# Designing a nanobody against a bacterial HMA domain

The target, from a bacterial HMA domain-containing protein: MNEIVLSVTGMTCGGCVNSVTKVLTALPGVKTADVTLTPGQARVTYDPARVARAAMVQAIVNAGFGVTD

The starting binder, a 126-residue nanobody: QVQLVESGGGLVQAGDSLRLSCAASGRTGDYYNMGWFRQALGKEREFVAVINWFGSRTYYTDSVKGRFTISRDNAKNTVYLQMNSLKPEDTAVYYCARPVWNFFTGRLIPEGETYWGQGTQVTVSS

This is the structural model for those sequences.
Amino acid sequence: MNEIVLSVTGMTCGGCVNSVTKVLTALPGVKTADVTLTPGQARVTYDPARVARAAMVQAIVNAGFGVTD
Amino acid sequence: QVQLVESGGGLVQAGDSLRLSCAASGRTGDYYNMGWFRQALGKEREFVAVINWFGSRTYYTDSVKGRFTISRDNAKNTVYLQMNSLKPEDTAVYYCARPVWNFFTGRLIPEGETYWGQGTQVTVSS
């Protein structure tokens, strides 16, 4: 299991946090997603053989939010 | 701060084409969605088109489908709106935006943090 922290932009409330959490945990290979507003971040525990950073970024962006490096 | 600057508006005749550009500057982040909205005189601002960062998903309001095309060039931090077969009903101020748009549901998230440009006037005469 690996862990990654993604910086997420555009979230302003708990509903936004729930949306990001939902799309991340729906990815095959993601075990947990701990999403916060302050700072705007997603801490993801995942199986690197099944899912990569790129899929997580795509899910967040398609849910409506941004990701910064 | 994110700054969005529109260009390409003007006065044209019905049936003409225009291409709007929107350049993003300032600290914008690496991955974000972009869109176009418009506001005609005396009306509320309405959604026109949106594109995800990857260029792989787009949505259009029904009245512009088949006539308008949204695209982006991420190397230039620029989004475009190609407007073909323009009608007088397309007359409006066109705003570039960085909206919080859910591509799974096809809806704007109104609580999300949205950035707006200053707008560019498009006038289509009959």
């Amino acid at each position: 299991m690996n862990e990654i922290v993604l910086s997420v932009t555009g979230m302003t409330c708990g509903g936004c946090v729930n949306s990001v959490t939902k799309v991340l945990t729906a990815l095959p290979g993601v075990k947990t997603a701990d999403v916060t507003l302050t700072p705007g971040q997603a801490r993801v525990t995942y199986d690197p053989a099944r899912v990569a950073r790129a899929a997580m970024v795509q899910a967040i962006v398609n849910a409506g939010f941004g990701v910064t490096d | 701060q994110v700054q969005l600057v529109e260009s390409g508006g003007g006065l044209v005749q019905a049936g003409d084409s225009l291409r709007l550009s929107c350049a993003a500057s300032g600290r914008t982040g690496d991955y974000y969605n972009m869109g176009w909205f418009r506001q005609a005189l005396g009306k509320e601002r309405e959604f026109v088109a949106v594109i995800n960062w990857f260029g792989s998903r787009t949505y259009y309001t029904d009245s512009v489908k088949g006539r308008f095309t949204i695209s982006r060039d991420n190397a230039k931090n620029t989004v475009y709106l190609q407007m073909n077969s323009l009608k007088p009903e397309d007359t409006a101020v066109y705003y570039c935006a960085r909206p919080v748009w859910n591509f799974f549901t096809g809806r704007l998230i109104p609580e999300g943090e949205t950035y707006w440009g200053q707008g560019t006037q498009v006038t289509v005469s009959s």

The site combines a helical face (target Val57, Gln58, Val61, Asn62 and Ala63), strand residues (target Thr9, Val67 and Thr68) and loops (target Gly10, Thr12, Cys13, Gly64 and Phe65). All three of the nanobody's binding loops, CDR1 to CDR3, reach it. Numbering runs sequentially along each chain rather than following an antibody scheme, and residues belong to the binder unless marked as the target's.

All structures and binding effects here come from computation, not from experiment. Each trial makes one change to the best design so far and is compared with that design.

## 1. p.Phe54Asn

What happens when a CDR2 phenylalanine becomes a small, polar asparagine? The modelled interface deteriorates sharply, and the change is dropped. Phe54 lies against Gln58 and Val61 on the target helix, whereas the variant has no reliable placement. An amide is probably a poor substitute for a broad nonpolar ring over valine.

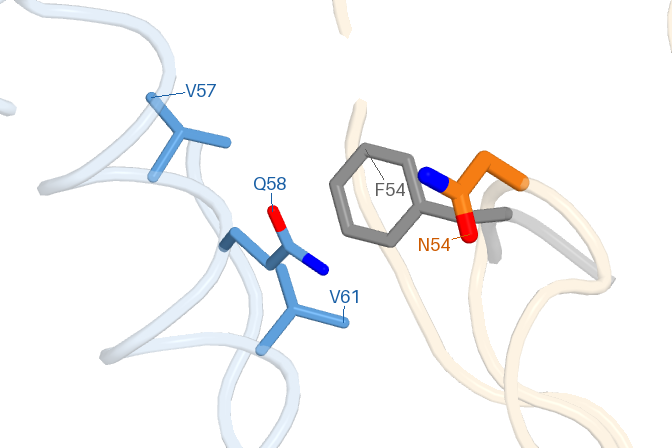
The p.Phe54Asn change beside target Val57, Gln58 and Val61, with the old side chain gray, the new one orange and target residues blue. Dashes in these pictures mark polar contacts in a single prediction; the discussion ignores those that don't recur across predictions.

## 2. p.Asp30Asn

What follows from removing a negative charge in CDR1? The modelled interface deteriorates, so Asp30 stays. Aspartate rests against target Thr68, but with asparagine the binder's position becomes uncertain. The two side chains are nearly the same shape, which points to charge or hydrogen bonding, though the contact with threonine does not explain the preference.

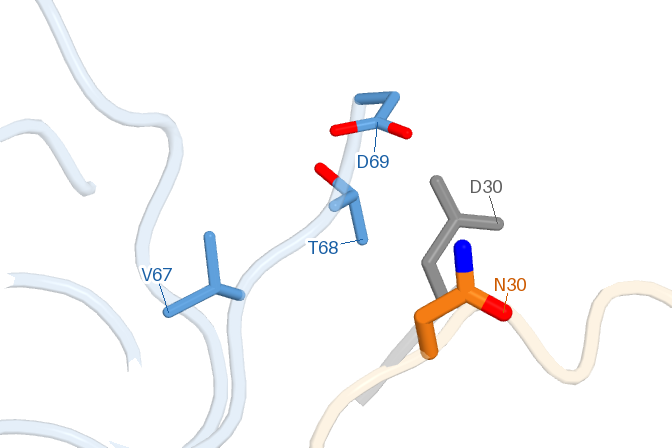
The p.Asp30Asn variant laid onto the earlier design's pose, near target Val67, Thr68 and Asp69.

## 3. p.Asn52Asp

How does the opposite exchange, amide to acid, fare in CDR2? Here too the modelled interface deteriorates, and the change is set aside. Asn52 hydrogen-bonds to target Asn62, while the aspartate variant finds no dependable pose. Asparagine can both donate and accept hydrogen bonds, but charged aspartate only accepts, which may spoil the pairing.

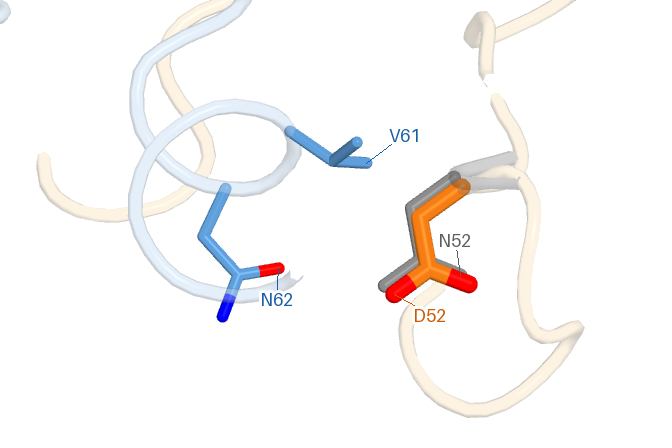
A close view of p.Asn52Asp with target Val61 and Asn62.

## 4. p.Gly112Gln

What does a glutamine do in place of a CDR3 glycine? The modelled interface deteriorates greatly, and Gly112 remains. Glycine only grazes target Gly10 and Thr12, yet without it the complex cannot be placed with confidence. Its neighbours Glu111 and Glu113 use their backbones to hydrogen-bond to that target loop, so a side chain here may crowd the approach or disturb a bend that glycine allows.

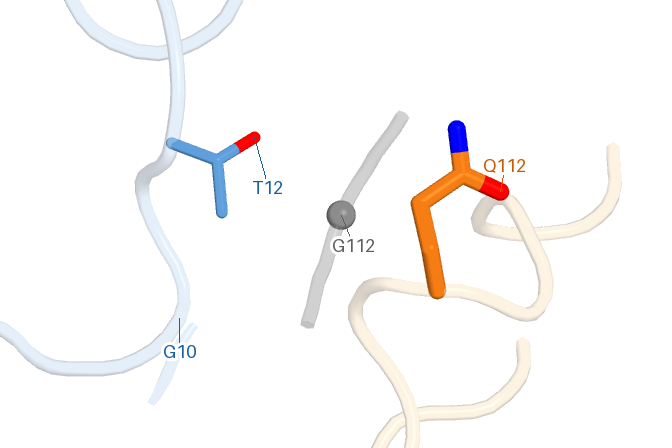
The p.Gly112Gln variant overlaid on the earlier pose, beside target Gly10 and Thr12.

## 5. p.Asn102Gly

And if a glycine is introduced elsewhere in CDR3? The result is a large deterioration of the modelled interface, so the change is discarded. Asn102 sits against target Ala63, and the glycine variant has no well-defined pose. Removing the side chain takes away that packing and probably loosens the loop.

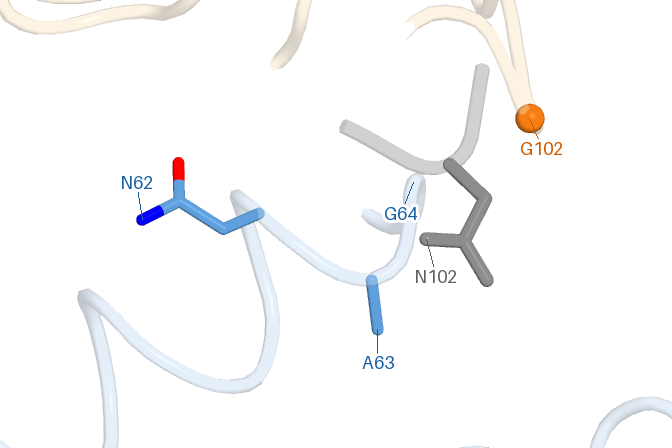
The p.Asn102Gly variant set on the earlier pose, with target Asn62, Ala63 and Gly64.

## 6. p.Phe103Ser

What comes of shrinking the next residue to serine? The modelled interface deteriorates steeply, and Phe103 is retained. It packs against target Asn62 and forms a backbone-to-backbone hydrogen bond with it, while the variant's placement is unresolved. Serine has the same backbone groups, so the missing ring is the likely cause: it may cover the target residue and hold the bond in position.

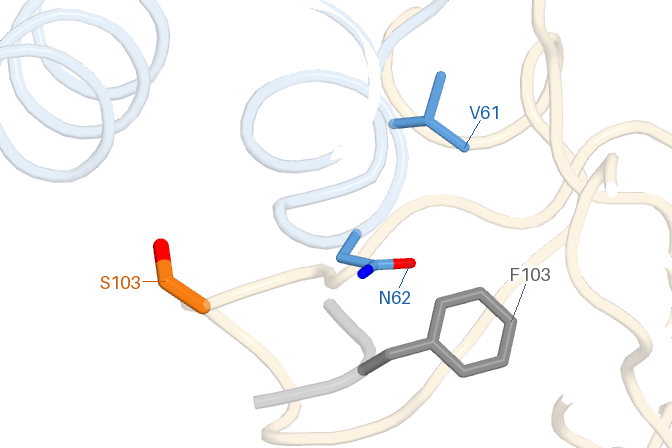
The p.Phe103Ser variant superimposed on the earlier pose, next to target Val61 and Asn62.

## 7. p.Asn102Tyr

How does position 102 respond to a large aromatic residue? The modelled interface deteriorates heavily, leaving the starting design in place. Asparagine's fit against target Ala63 gives way to an uncertain pose. Since both glycine and tyrosine fare badly, this spot seems to need a side chain of modest size.

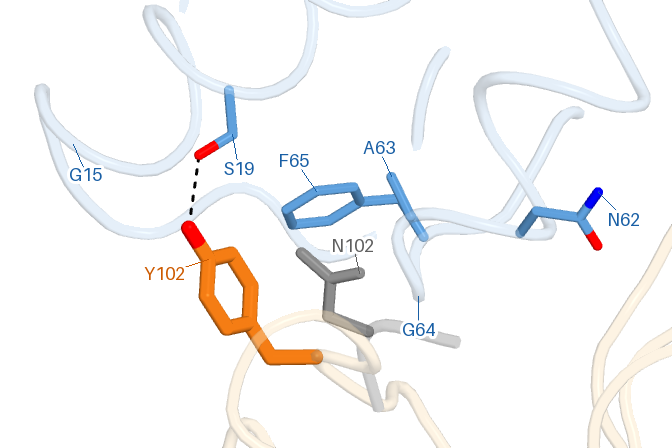
The p.Asn102Tyr change among target Gly15, Ser19, Asn62, Ala63, Gly64 and Phe65.

## 8. p.Phe54Leu

What if position 54 stays hydrophobic but loses its ring? The modelled interface deteriorates by a wide margin, and leucine is not adopted. Phenylalanine covers target Gln58 and Val61, but the leucine variant settles into no trustworthy arrangement. Together with the asparagine result, this suggests that the ring's size and flat shape matter beyond being nonpolar.

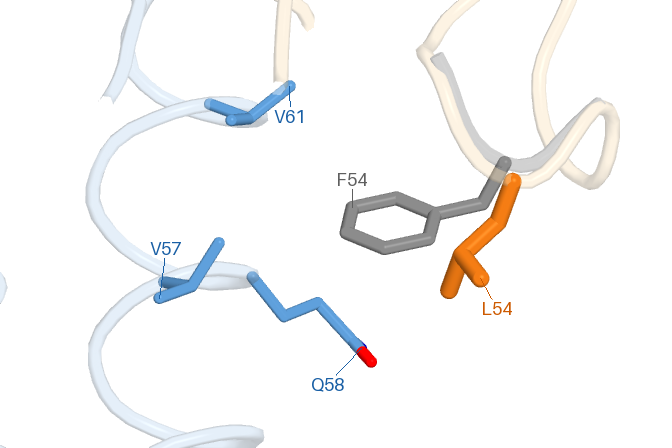
A close view of p.Phe54Leu with target Val57, Gln58 and Val61.

## 9. p.Arg57Trp

What is the effect of trading a CDR2 arginine for tryptophan? The modelled interface improves greatly, and this variant becomes the best design so far. Arg57 only brushes target Asn62, and Trp57 makes no consistent contact with the target in this trial, so the contacts do not account for the gain. Replacing a flexible, charged side chain with a rigid ring might steady the binder's own surface.

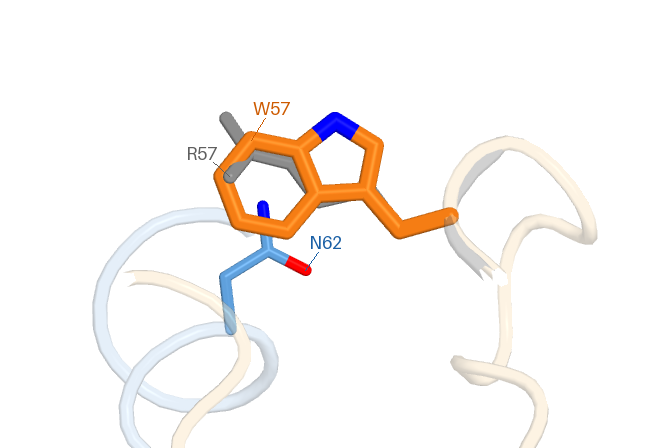
The p.Arg57Trp change shown with target Asn62.

## 10. p.Tyr31Ser

With Trp57 in place, what happens when a CDR1 tyrosine becomes serine? The modelled interface deteriorates severely, so Tyr31 stays. Tyrosine packs against target Val57 and Val67, and its backbone hydrogen-bonds to the backbone of the latter. The serine variant has no reliable pose, probably because it keeps a hydroxyl but lacks the bulk to bridge the target's helix and strand.

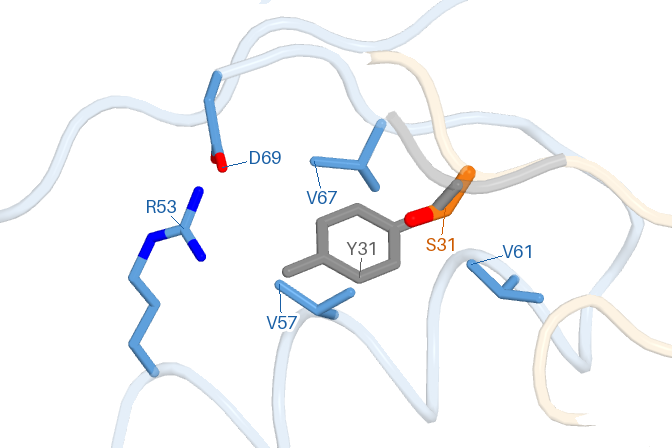
The p.Tyr31Ser variant laid onto the earlier pose, with target Arg53, Val57, Val61, Val67 and Asp69.

## 11. p.Trp101Phe

How does a smaller aromatic ring fare at CDR3 position 101? The modelled interface improves, and Phe101 joins Trp57 in the best design so far. Trp101 forms a backbone-to-backbone hydrogen bond with target Gly64, whereas Phe101 only skims target Asn62, Ala63 and Gly64. Ile109 also loses its packing on target Phe65, and Glu111 its packing on target Cys13. These losses cannot explain a gain, though the smaller ring may sit more comfortably within the loop.

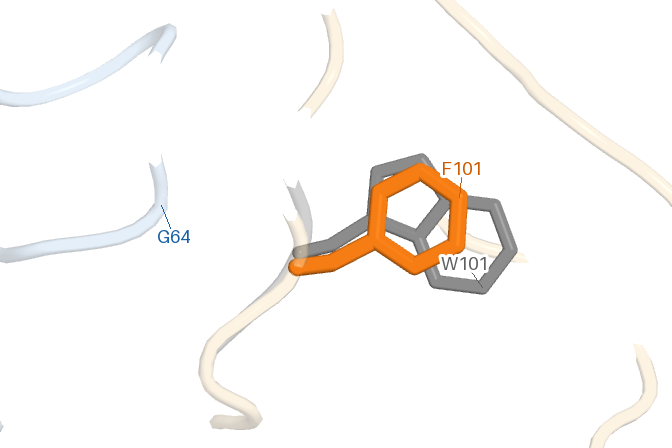
The p.Trp101Phe change beside target Gly64.

## 12. p.Phe101His

What about a still smaller, polar ring at the same position? The modelled interface deteriorates sharply, and Phe101 is kept. Its light touch on target Asn62, Ala63 and Gly64 is replaced by an uncertain placement of the binder. Histidine may offer too little nonpolar surface to support the loop.

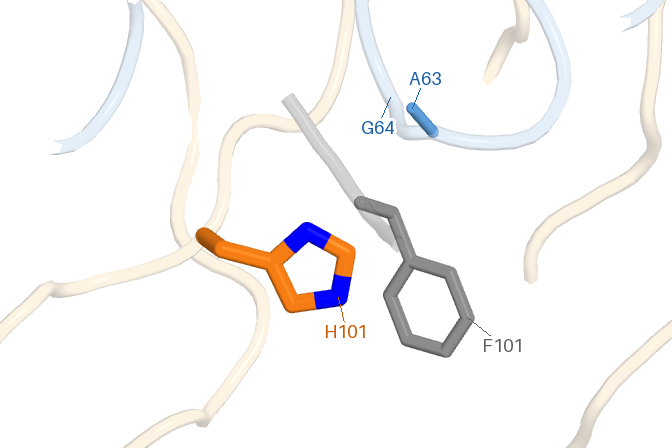
The p.Phe101His variant overlaid on the earlier pose, near target Ala63 and Gly64.

## 13. p.Gly29Ile

What follows when a CDR1 glycine becomes a branched isoleucine? A large deterioration of the modelled interface rules the change out. Gly29 makes only glancing contact with target Val67 and Thr68, and the variant cannot be positioned reliably. Isoleucine restricts the backbone and adds bulk, either of which could pull Asp30 and Tyr31 away from the target strand.

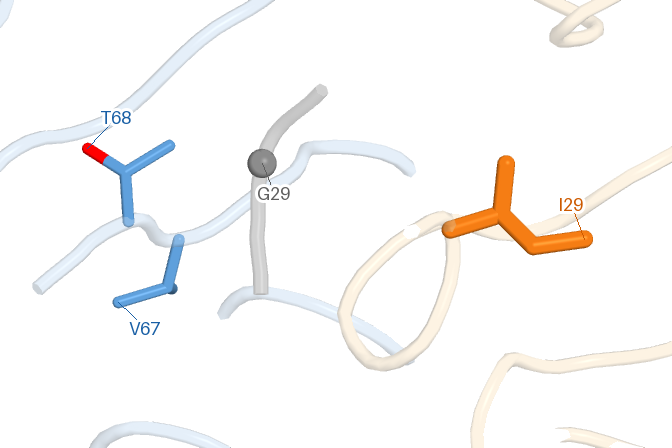
The p.Gly29Ile variant set on the earlier pose, beside target Val67 and Thr68.

## 14. p.Tyr31Met

How does a long, flexible, nonpolar side chain do at position 31? The modelled interface deteriorates, and tyrosine remains. Met31 preserves the packing on target Val57 and Val67 and the backbone hydrogen bond to target Val67, so the contacts alone do not explain the decline. Methionine holds a pose where serine does not, suggesting that nonpolar bulk is needed and a rigid ring supplies it best.

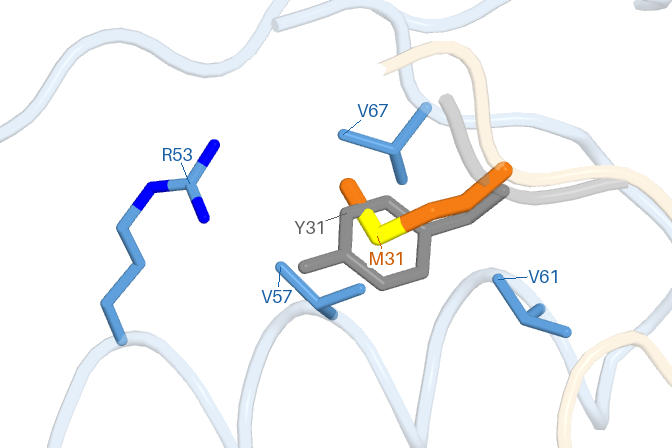
The p.Tyr31Met change among target Arg53, Val57, Val61 and Val67.

## 15. p.Phe101Tyr

What does adding a hydroxyl to the ring at position 101 do? The modelled interface deteriorates drastically, so the change is not carried forward. Phenylalanine grazes target Asn62, Ala63 and Gly64, while tyrosine leaves the pose in doubt. Tryptophan is tolerated, so size alone is an unlikely cause. As with histidine, an awkwardly placed polar group may be responsible.

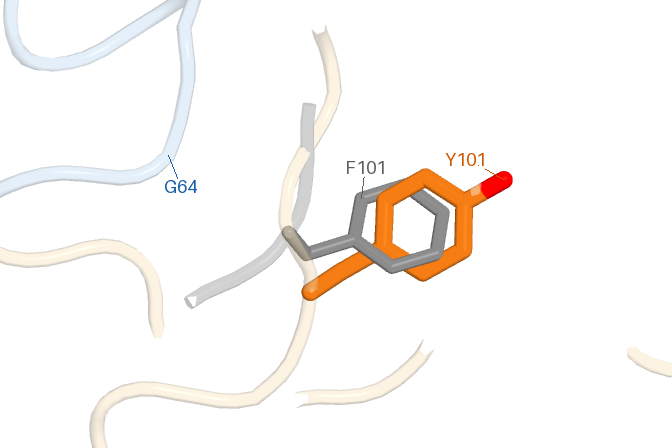
The p.Phe101Tyr change shown with target Gly64.

## 16. p.Phe54Leu

How does leucine at position 54 fare now that Trp57 and Phe101 are present? Once again the modelled interface deteriorates greatly, and Phe54 stays. This time there is a defined pose, in which Leu54 meets target Gln58 but no longer packs on target Val61. Asn33 gains packing on that valine, and Phe101 a backbone hydrogen bond to target Gly64, but Val100 and Glu113 lose their packing on target Gly10. The smaller side chain may let the binder shift, at a cost to the other side of the site.

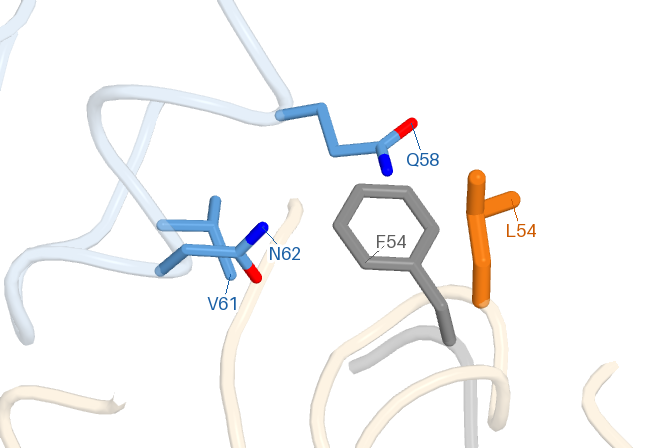
A close view of p.Phe54Leu with target Gln58, Val61 and Asn62.

## The resulting design

The best design overall carries p.Arg57Trp and p.Trp101Phe: QVQLVESGGGLVQAGDSLRLSCAASGRTGDYYNMGWFRQALGKEREFVAVINWFGSWTYYTDSVKGRFTISRDNAKNTVYLQMNSLKPEDTAVYYCARPVFNFFTGRLIPEGETYWGQGTQVTVSS

Its modelled interface is greatly improved over the start and is predicted with confidence. In this final model, Trp57 does pack against target Asn62, although that contact is not steady in trial 9.

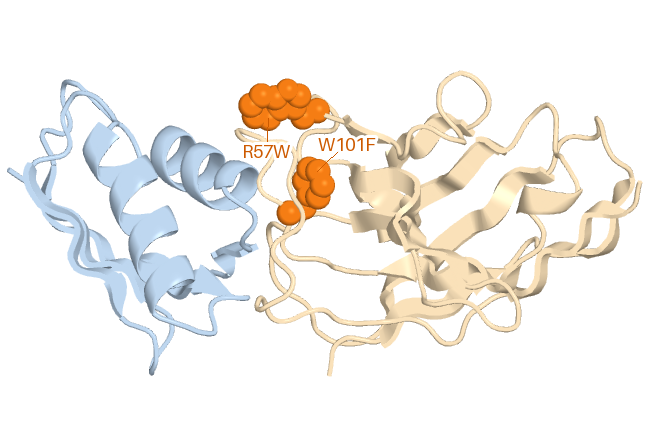
The whole final complex, with the target pale blue, the binder pale orange and the side chains that differ from the start as orange spheres.

## What this target wants

The predictions favor aromatic cover along the target helix: Tyr31 between target Val57 and Val67, Phe54 over target Gln58 and Val61, and Phe103 against target Asn62. Every smaller replacement tried at these positions weakens the modelled interface. They also favor tryptophan over arginine at position 57, and plain phenylalanine at 101, where histidine and tyrosine are best avoided.

Among polar residues, the models prefer neutral Asn52 facing target Asn62, compact Asn102 against target Ala63, and Asp30 by target Thr68, even though it ends up near the like-charged target Asp69. Backbone hydrogen bonds to target Gly10, Asn62 and Val67 span the site, and Gly29 and Gly112, which sit beside such anchors, are predicted to be better left without bulky side chains. Arg98, Val100 and Phe104 also contact the target, but no trial tests them.